# Designing an antibody Fv against a Symbiobacterium phosphopantetheine-binding protein

This site poses a problem of charge. The phosphopantetheine-binding protein from Symbiobacterium presents a largely helical surface crowded with glutamates, and a binder must accommodate those carboxylates while reaching the nonpolar side chains between them. All structures and outcomes here come from computational prediction, and real binding may differ.

Target sequence: MNLKYEALKVIREQVGDRGIGLTTTVAALTEKYETSIEQLVEALESEFGVELSEELVVDAETVGDLCALVARADE

Starting Fv: VH: QVQLKESGPGILQPSQTLSLTCSFSGFSLSKPFYGVSWIRQPSGKGLEWLAHIWSSDSKNYNPSLKSRLKISKDTSNNQVFLKITSVDTADTATYYCVQERKNYWGQGTSVTVSS VL: DIVLTQSPGSLAVSLGQRATISCRASESSPYGRNKLMHWYQQKPGQPPKLLIYRVSNRASGIPDRFSGSGSRTDFTLTINPVEADDVATYYCQQLRGHLLTFGAGTKLEIK

Co-folded model of the target and the binder:
């Protein structure tokens, strides 16, 4: 199972746009959709049952960066 | 030191709007992942989450109550507000505000809806 | 909506014995564990206090006689040994889909 890809699916569902890719910036996502970094993180944490580091999340620039944090949360 | 304190009307009548204020110190709603939740507890019963608000102004509501709830904030004055419209006796409870992700709780404020 | 079912609703335990409180979630994450399960203690006239976060981690200042375990849908709070100061109601809590859900609570009494 590729958790990074599964996390991308959660992000796409959260905002209702299958066109969101790993290179999409978090800033662009939150500007285009009425969502926030907190809501994106809530969706990911809830779906995967993990806690993401707030320090690492605020440093994430892209959707890919956020999704990678999910894949590494159990390590 | 983080402190939160709830205030409200104490007593109100059915059909009125309940207005609650959470005043806090030791943190502010100016950075990501700072936020406040409202949770209530009827006397002798369990805890029920109502809503939360983040520094970004993003909000979530308990879906069974969503049509009656409005949460808002005043970042400069370190306050969060909750309104519950069309109250009835089922809304009688102690209301708590809680700092998100840090589990600092206010002491609670008692609200009675009486006819 | 997720439902958290606590059992038992009340529990009477002798001082020095073990108390076990169960919390079952109606759903589990398809990708792993429901690690966002927390336990709270509430003594009469006080707000709830966090005991255990993320299943098994004790909050600051919580003695090691409190422990948590579980995975998927089945979670347990254990108090061993029970002391008089433990008379309280205990709640489990989980975050799922932006919602915070609490169990109905378990009252612990000393017999």
């Amino acid at each position: 199972m590729n958790l990074k890809y599964e996390a991308l699916k959660v992000i796409r569902e959260q905002v209702g746009d299958r066109g969101i890719g790993l290179t999409t910036t978090v800033a662009a996502l939150t500007e285009k959709y009425e969502t926030s970094i907190e809501q994106l993180v809530e969706a990911l944490e809830s779906e995967f049952g993990v806690e993401l580091s707030e320090e690492l999340v605020v440093d994430a620039e892209t959707v890919g960066d956020l999704c990678a944090l999910v894949a590494r949360a159990d390590e | 030191q983080v402190q939160l304190k709830e205030s409200g009307p104490g007593i109100l009548q059915p059909s009125q709007t309940l207005s609650l204020t959470c005043s806090f110190s030791g943190f502010s709603l100016s950075k990501p992942f700072y936020g406040v939740s409202w949770i209530r507890q009827p006397s002798g019963k369990g805890l029920e989450w109502l809503a939360h608000i983040w520094s970004s102004d993003s909000k979530n509501y308990n879906p069974s109550l969503k049509s009656r709830l409005k949460i808002s904030k005043d970042t400069s004055n370190n306050q969060v507000f909750l309104k519950i419209t069309s109250v009835d006796t089922a809304d009688t409870a102690t209301y708590y505000c809680v700092q998100e992700r840090k589990n600092y709780w206010g002491q609670g404020t008692s609200v009675t809806v009486s006819s | 909506d997720i439902v958290l079912t606590q059992s038992p609703g009340s529990l009477a335990v002798s001082l020095g014995q073990r108390a076990t409180i169960s919390c079952r979630a109606s759903e589990s994450s398809p990708y792993g564990r429901n690690k966002l399960m927390h336990w709270y203690q509430q003594k009469p006239g006080q707000p709830p206090k966090l005991l255990i976060y993320r299943v098994s981690n004790r909050a600051s200042g919580i003695p090691d006689r409190f422990s948590g375990s579980g995975s998927r849908t089945d979670f347990t709070l254990t108090i061993n040994p029970v002391e008089a100061d433990d008379v309280a109601t205990y709640y489990c809590q989980q975050l799922r889909g932006h919602l915070l859900t609490f169990g109905a609570g378990t009252k612990l009494e000393i017999k």

Binder residues carry H: or L: for the heavy or light chain, and unprefixed residues are the target's. Numbering is sequential along each chain, not an antibody scheme. Each variant is compared with the baseline, the best design so far.

## 1. CDR-L1

The variant with L:Y31F and L:L36Y is predicted to bind far more tightly than the starting design. L:Tyr31 hydrogen-bonds to Glu6 and packs against Glu47 and Phe48, whereas phenylalanine, lacking the hydroxyl, lies against Lys9, Val10 and Glu47. L:Leu36 touches Glu45 and Gly49 through Glu51, while its replacement rests on Ser46. The loop appears to reseat, though neither change can be credited alone. Both enter the baseline.

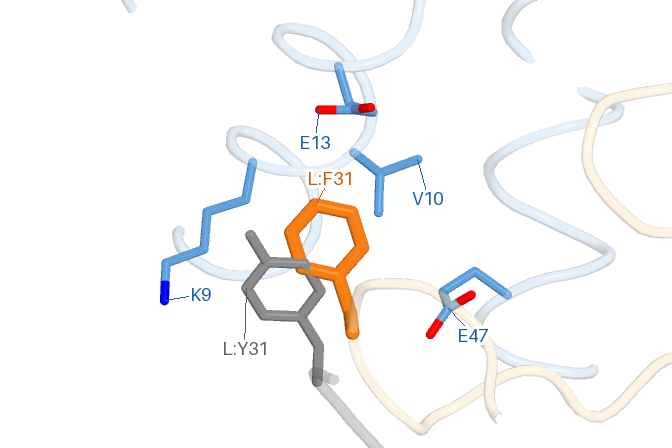
L:Y31F near Lys9, Val10, Glu13 and Glu47, with the old binder overlaid on the new pose (old side chain gray, new orange, target blue). Here and below, any dashes link polar atoms that lie close in one sampled model; the description keeps to bonds found in a majority of the models.

## 2. CDR-L1 and CDR-L3

With L:R33F and L:L95I, the modelled grip is weaker. L:Arg33 packs against Phe48 and L:Leu95 against Glu42, but their replacements only graze the target. Looser packing and a lost positive charge may both contribute.

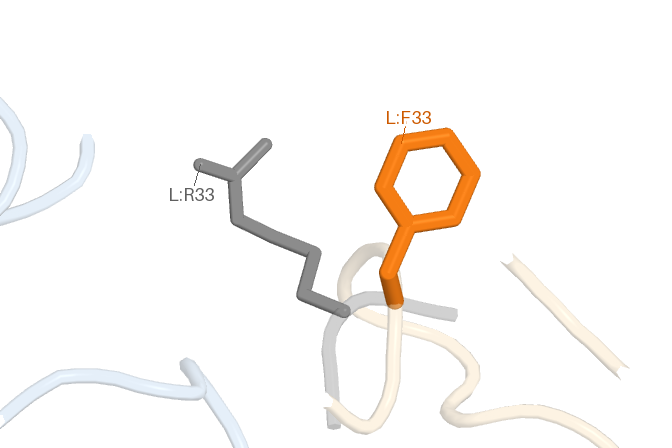
L:R33F, with the old binder overlaid on the new pose and no target residue near enough to draw.

## 3. CDR-H2 and CDR-L3

For H:S58I with L:L95I, the computed verdict is an impaired binder. Isoleucine at H:58 reaches Glu34 and Thr35 but cannot make the serine's hydrogen bond to Ser36. L:Ile95 keeps the Glu42 contact, while H:Glu100 now sits near that same carboxylate, probably unfavorably.

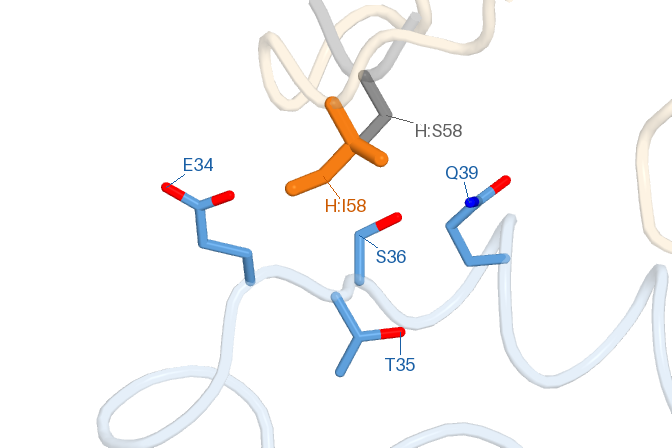
H:S58I beside Glu34, Thr35, Ser36 and Gln39.

## 4. CDR-H1 and CDR-H2

H:Y34F with H:S56D is predicted to make a much worse binder. Either ring at H:34 only brushes Glu38. H:Ser56 hydrogen-bonds to Ser36 and Glu38, whereas aspartate keeps only the Ser36 bond and puts a negative charge beside Glu38. Repulsion is the likely problem, and H:Trp54 also loses contact with Glu38 and Gln39.

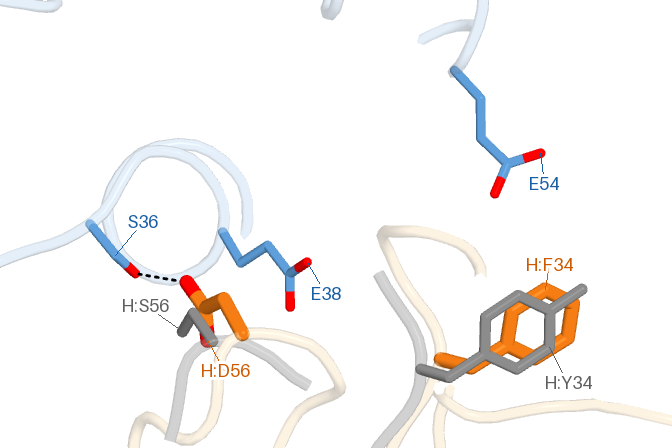
H:S56D and H:Y34F with Ser36, Glu38 and Glu54.

## 5. CDR-H1, CDR-H2, CDR-L1 and CDR-L2

With H:F33H, H:W54H, L:F31E and L:R54V, predicted binding deteriorates sharply, and no reliable pose emerges. In the baseline, H:Phe33 covers Ile37, Val41 and Val57, H:Trp54 lies across Glu38, Gln39 and Glu42, L:Phe31 touches Val10, and L:Arg54 pairs with Glu51. Replacing three large rings and a salt bridge together probably removes too much support.

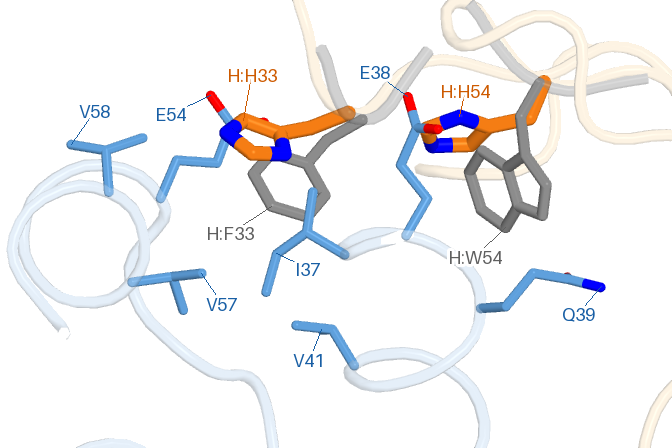
H:F33H and H:W54H overlaid on the earlier pose, near Ile37, Glu38, Gln39, Val41, Glu54 and Val57.

## 6. CDR-H1, CDR-L1 and CDR-L3

The variant carrying H:P32Y, H:Y34N, L:N34Q and L:H98Y is expected to bind far less tightly. Both heavy-chain positions are peripheral before and after. L:Gln34 loses the asparagine's backbone hydrogen bond with Glu47. L:His98 hydrogen-bonds to Gln14 and Glu42, while tyrosine only packs against Gln39, suggesting that it is too long for this polar site.

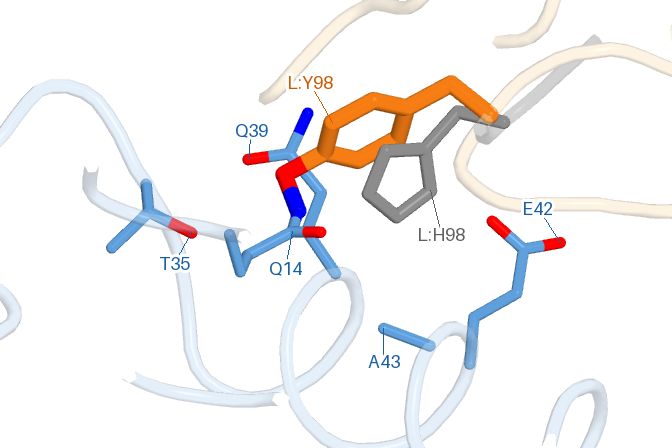
L:H98Y among Gln14, Thr35, Gln39, Glu42 and Ala43.

## 7. CDR-H1, CDR-L1 and CDR-L3

With H:Y34E, L:F31Y, L:K35R and L:G97L, the modelled grip is tighter. The restored L:Tyr31 trades Lys9 for Glu6 and Phe48 while keeping Val10 and Glu47, and L:Ser29 gains a hydrogen bond to the Glu47 backbone. L:Arg35 keeps the lysine's Gly49 contact but loses its backbone bond with Ser46. L:Leu97 barely reaches the target, and H:Glu34 makes no lasting contact. Better seating of CDR-L1 may explain the gain. All four changes carry forward.

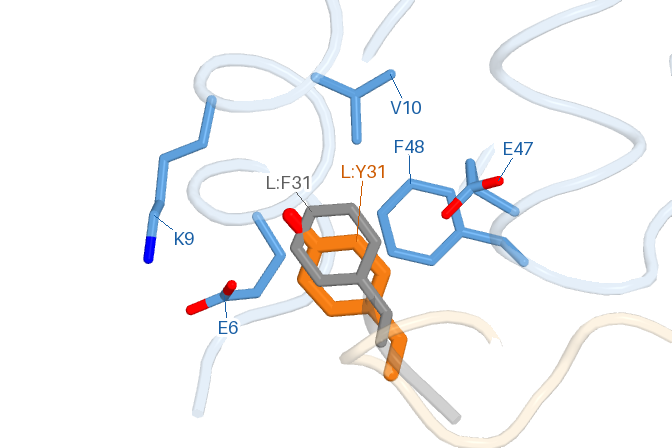
L:F31Y near Glu6, Lys9, Val10, Glu47 and Phe48, with the old binder overlaid on the new pose.

## 8. CDR-H3 and CDR-L1

For H:R101Y with L:S29R, the computed verdict is a badly impaired binder. Tyrosine forfeits the salt bridges from H:Arg101 to Glu45 and Glu54. L:Arg29 forms one with Glu47, replacing the serine's hydrogen bonds there. H:Trp54 also loses Gln39 and Glu42, so the damage may extend beyond the changed positions.

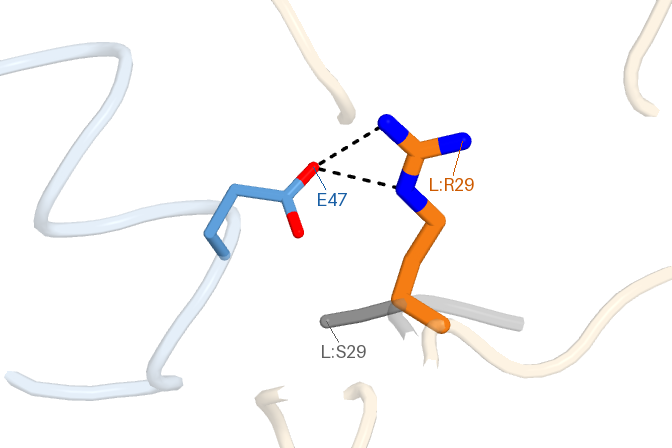
L:S29R beside Glu47.

## 9. CDR-H1, CDR-L1 and CDR-L3

H:F33L, L:Y31F, L:N34Q and L:L97I together are predicted to make a worse binder. H:Leu33 keeps most of the ring's contacts but misses Ile37. L:Phe31 retains Val10 and gains Lys9, yet leaves Glu6, Glu47 and Phe48. L:Gln34 loses the hydrogen bond to the Ser46 backbone, and L:Ile97 gives up a marginal contact. These losses plausibly add up.

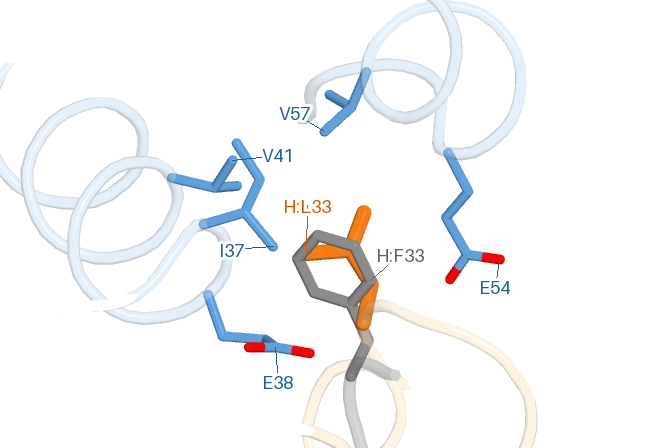
H:F33L against Ile37, Glu38, Val41, Glu54 and Val57.

## 10. CDR-L1 and CDR-L3

With L:N34S, L:Y36A, L:L95K and L:H98N, predicted binding improves. L:Lys95 packs against Glu42 as leucine does and adds a salt bridge, a natural fit for this acidic helix. L:Asn98 keeps the histidine's Gln14 hydrogen bond and exchanges the one to Glu42 for the Gln39 backbone. L:Ser34 loses the bond to Ser46, but L:Ala36, replacing a disengaged tyrosine, forms a backbone bond there. The four changes, none isolated, enter the baseline.

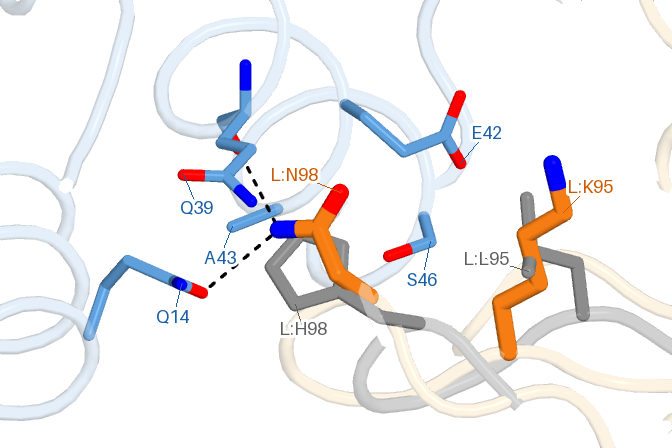
L:H98N and L:L95K with Gln14, Gln39, Glu42, Ala43 and Ser46.

## 11. CDR-H1, CDR-H3 and CDR-L1

The variant with H:F33W, H:R101M, L:S29K and L:Y31H is expected to bind about as tightly as the baseline. H:Trp33 reproduces the phenylalanine's contacts. L:His31 leaves Lys9 and Val10 but hydrogen-bonds to Glu47, perhaps covering for the bond lost at L:29. H:Met101 drops the Glu54 salt bridge, which therefore seems dispensable in this combination. The baseline stays.

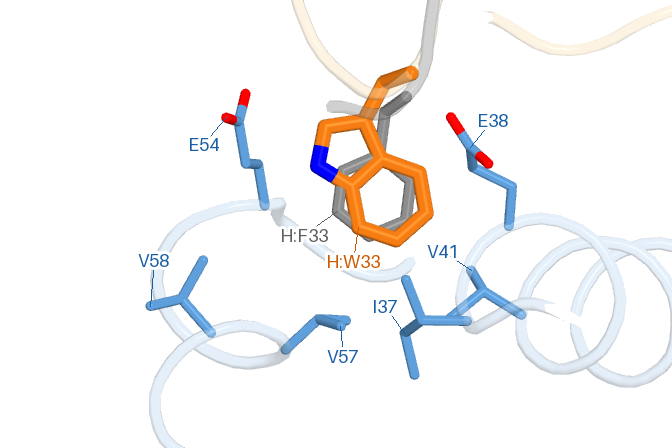
H:F33W against Ile37, Glu38, Val41, Glu54, Val57 and Val58.

## 12. CDR-H2 and CDR-L1

With H:W54K, H:S55N, L:Y31R and L:R35H, the modelled grip is far weaker and the pose is uncertain. The changes remove the H:Trp54 and L:Tyr31 rings, the serine that bonds to Glu38 and the arginine that pairs with Glu47. Even on an acidic target, flexible cations seem a poor substitute for broad aromatic packing.

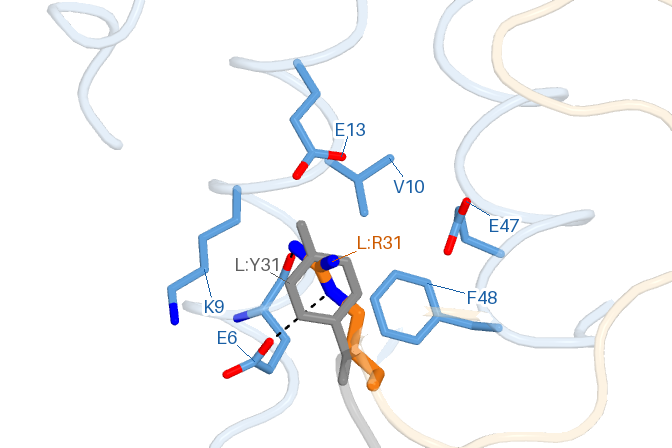
L:Y31R near Glu6, Lys9, Val10, Glu13, Glu47 and Phe48.

## 13. CDR-H3, CDR-L1 and CDR-L2

For H:R101H, L:Y31M, L:R35L and L:R54L, the computed verdict is an impaired binder. The three arginines take with them salt bridges to Glu54, Glu47 and Glu51, respectively. L:Met31 only skims the patch that tyrosine covers. Both charge pairing and packing probably suffer.

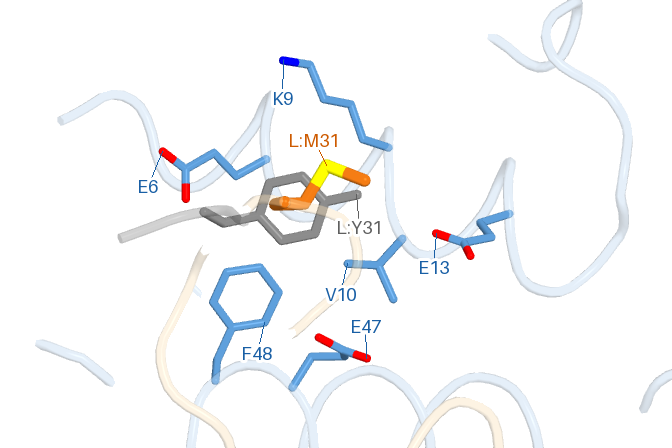
L:Y31M near Glu6, Lys9, Val10, Glu13, Glu47 and Phe48.

## 14. CDR-H1, CDR-H2 and CDR-L1

H:F33T, H:W54Q, H:S58A and L:S29R are predicted to make a much worse binder, with no dependable pose. Both heavy-chain rings flanking Glu38 disappear, along with the serines that hydrogen-bond to Ser36 and Glu47. Every replacement of H:Trp54 has left the pose uncertain, although always alongside other changes.

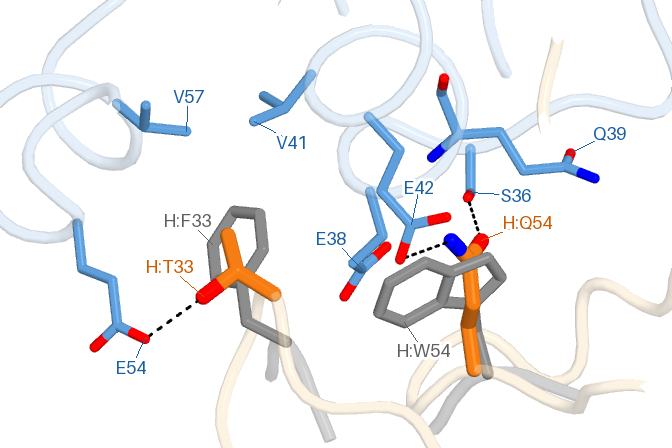
H:F33T and H:W54Q with Ser36, Glu38, Gln39, Val41, Glu42, Glu54 and Val57.

## 15. CDR-H1, CDR-H3 and CDR-L1

With H:F33L, H:R101K, L:S29F and L:Y31D, predicted binding deteriorates. H:Leu33 misses Ile37 and Val41, and H:Lys101 moves the salt bridge from Glu54 to Glu45. L:Asp31 abandons the tyrosine's patch for Met1, plausibly repelled by the glutamates. L:Phe29 takes over Val10, Glu47 and Phe48, apparently without fully compensating.

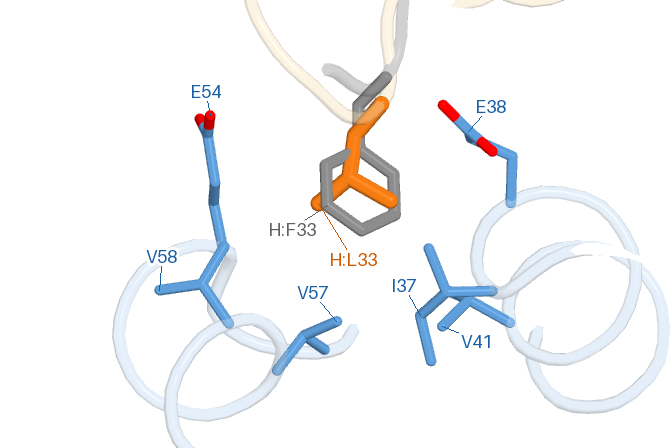
H:F33L near Ile37, Glu38, Val41, Glu54, Val57 and Val58.

## 16. CDR-H2, CDR-L1 and CDR-L2

The variant with H:S56Q, H:N60H, L:A36Y and L:R54H is expected to bind less tightly. H:Gln56 loses the hydrogen bond to Ser36, H:His60 loses the one to Gln39, and L:His54 gives up the Glu51 salt bridge. L:Tyr36 trades the Ser46 backbone bond for a hydrogen bond to Glu45. Since tyrosine here also appears in an improved variant, the other losses are likelier causes.

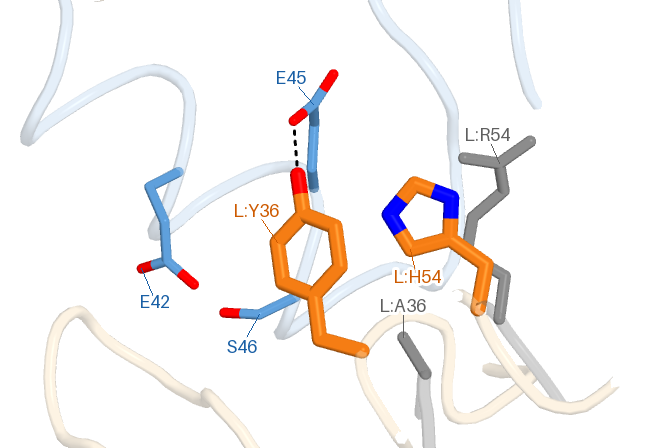
L:A36Y and L:R54H with Glu42, Glu45 and Ser46, the old binder overlaid on the new pose.

## The resulting design

Variant 10 is the best overall, with a confidently modelled interface and far better predicted binding than the start. Its net changes are H:Y34E, L:N34S, L:K35R, L:L36A, L:L95K, L:G97L and L:H98N.

Final Fv: VH: QVQLKESGPGILQPSQTLSLTCSFSGFSLSKPFEGVSWIRQPSGKGLEWLAHIWSSDSKNYNPSLKSRLKISKDTSNNQVFLKITSVDTADTATYYCVQERKNYWGQGTSVTVSS VL: DIVLTQSPGSLAVSLGQRATISCRASESSPYGRSRAMHWYQQKPGQPPKLLIYRVSNRASGIPDRFSGSGSRTDFTLTINPVEADDVATYYCQQKRLNLLTFGAGTKLEIK

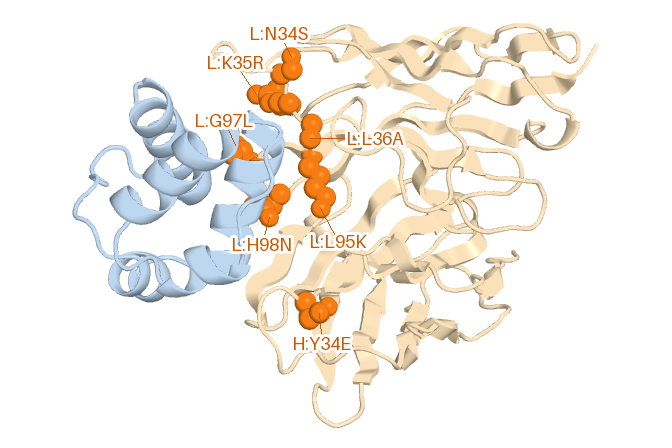
The final complex, with the target pale blue, the binder pale orange and side chains that differ from the start as orange spheres.

## What the predictions favor

The predictions favor three aromatic anchors, though no change was tested alone. H:33 needs phenylalanine or tryptophan over Ile37, Val41 and Val57. H:54 is best left as tryptophan against Glu38 and Glu42. L:31 suits a ring near Val10, Glu47 and Phe48, with tyrosine in the best design.

Around these, compact polar side chains supply hydrogen bonds: serines at H:55, H:56 and H:58 for Ser36 and Glu38, and asparagines at H:60 and L:98 for Gln39 and Gln14. Positive charges belong where they meet a carboxylate: L:Lys95 with Glu42, L:Arg35 with Glu47, L:Arg54 with Glu51, L:Arg33 with Asp74 and, less strictly, H:Arg101 with Glu54.

The predictions argue against acidic residues at H:56 or L:31, bulkier groups in place of the CDR-H2 serines, removing several salt bridges together, and trading an aromatic anchor for a charge.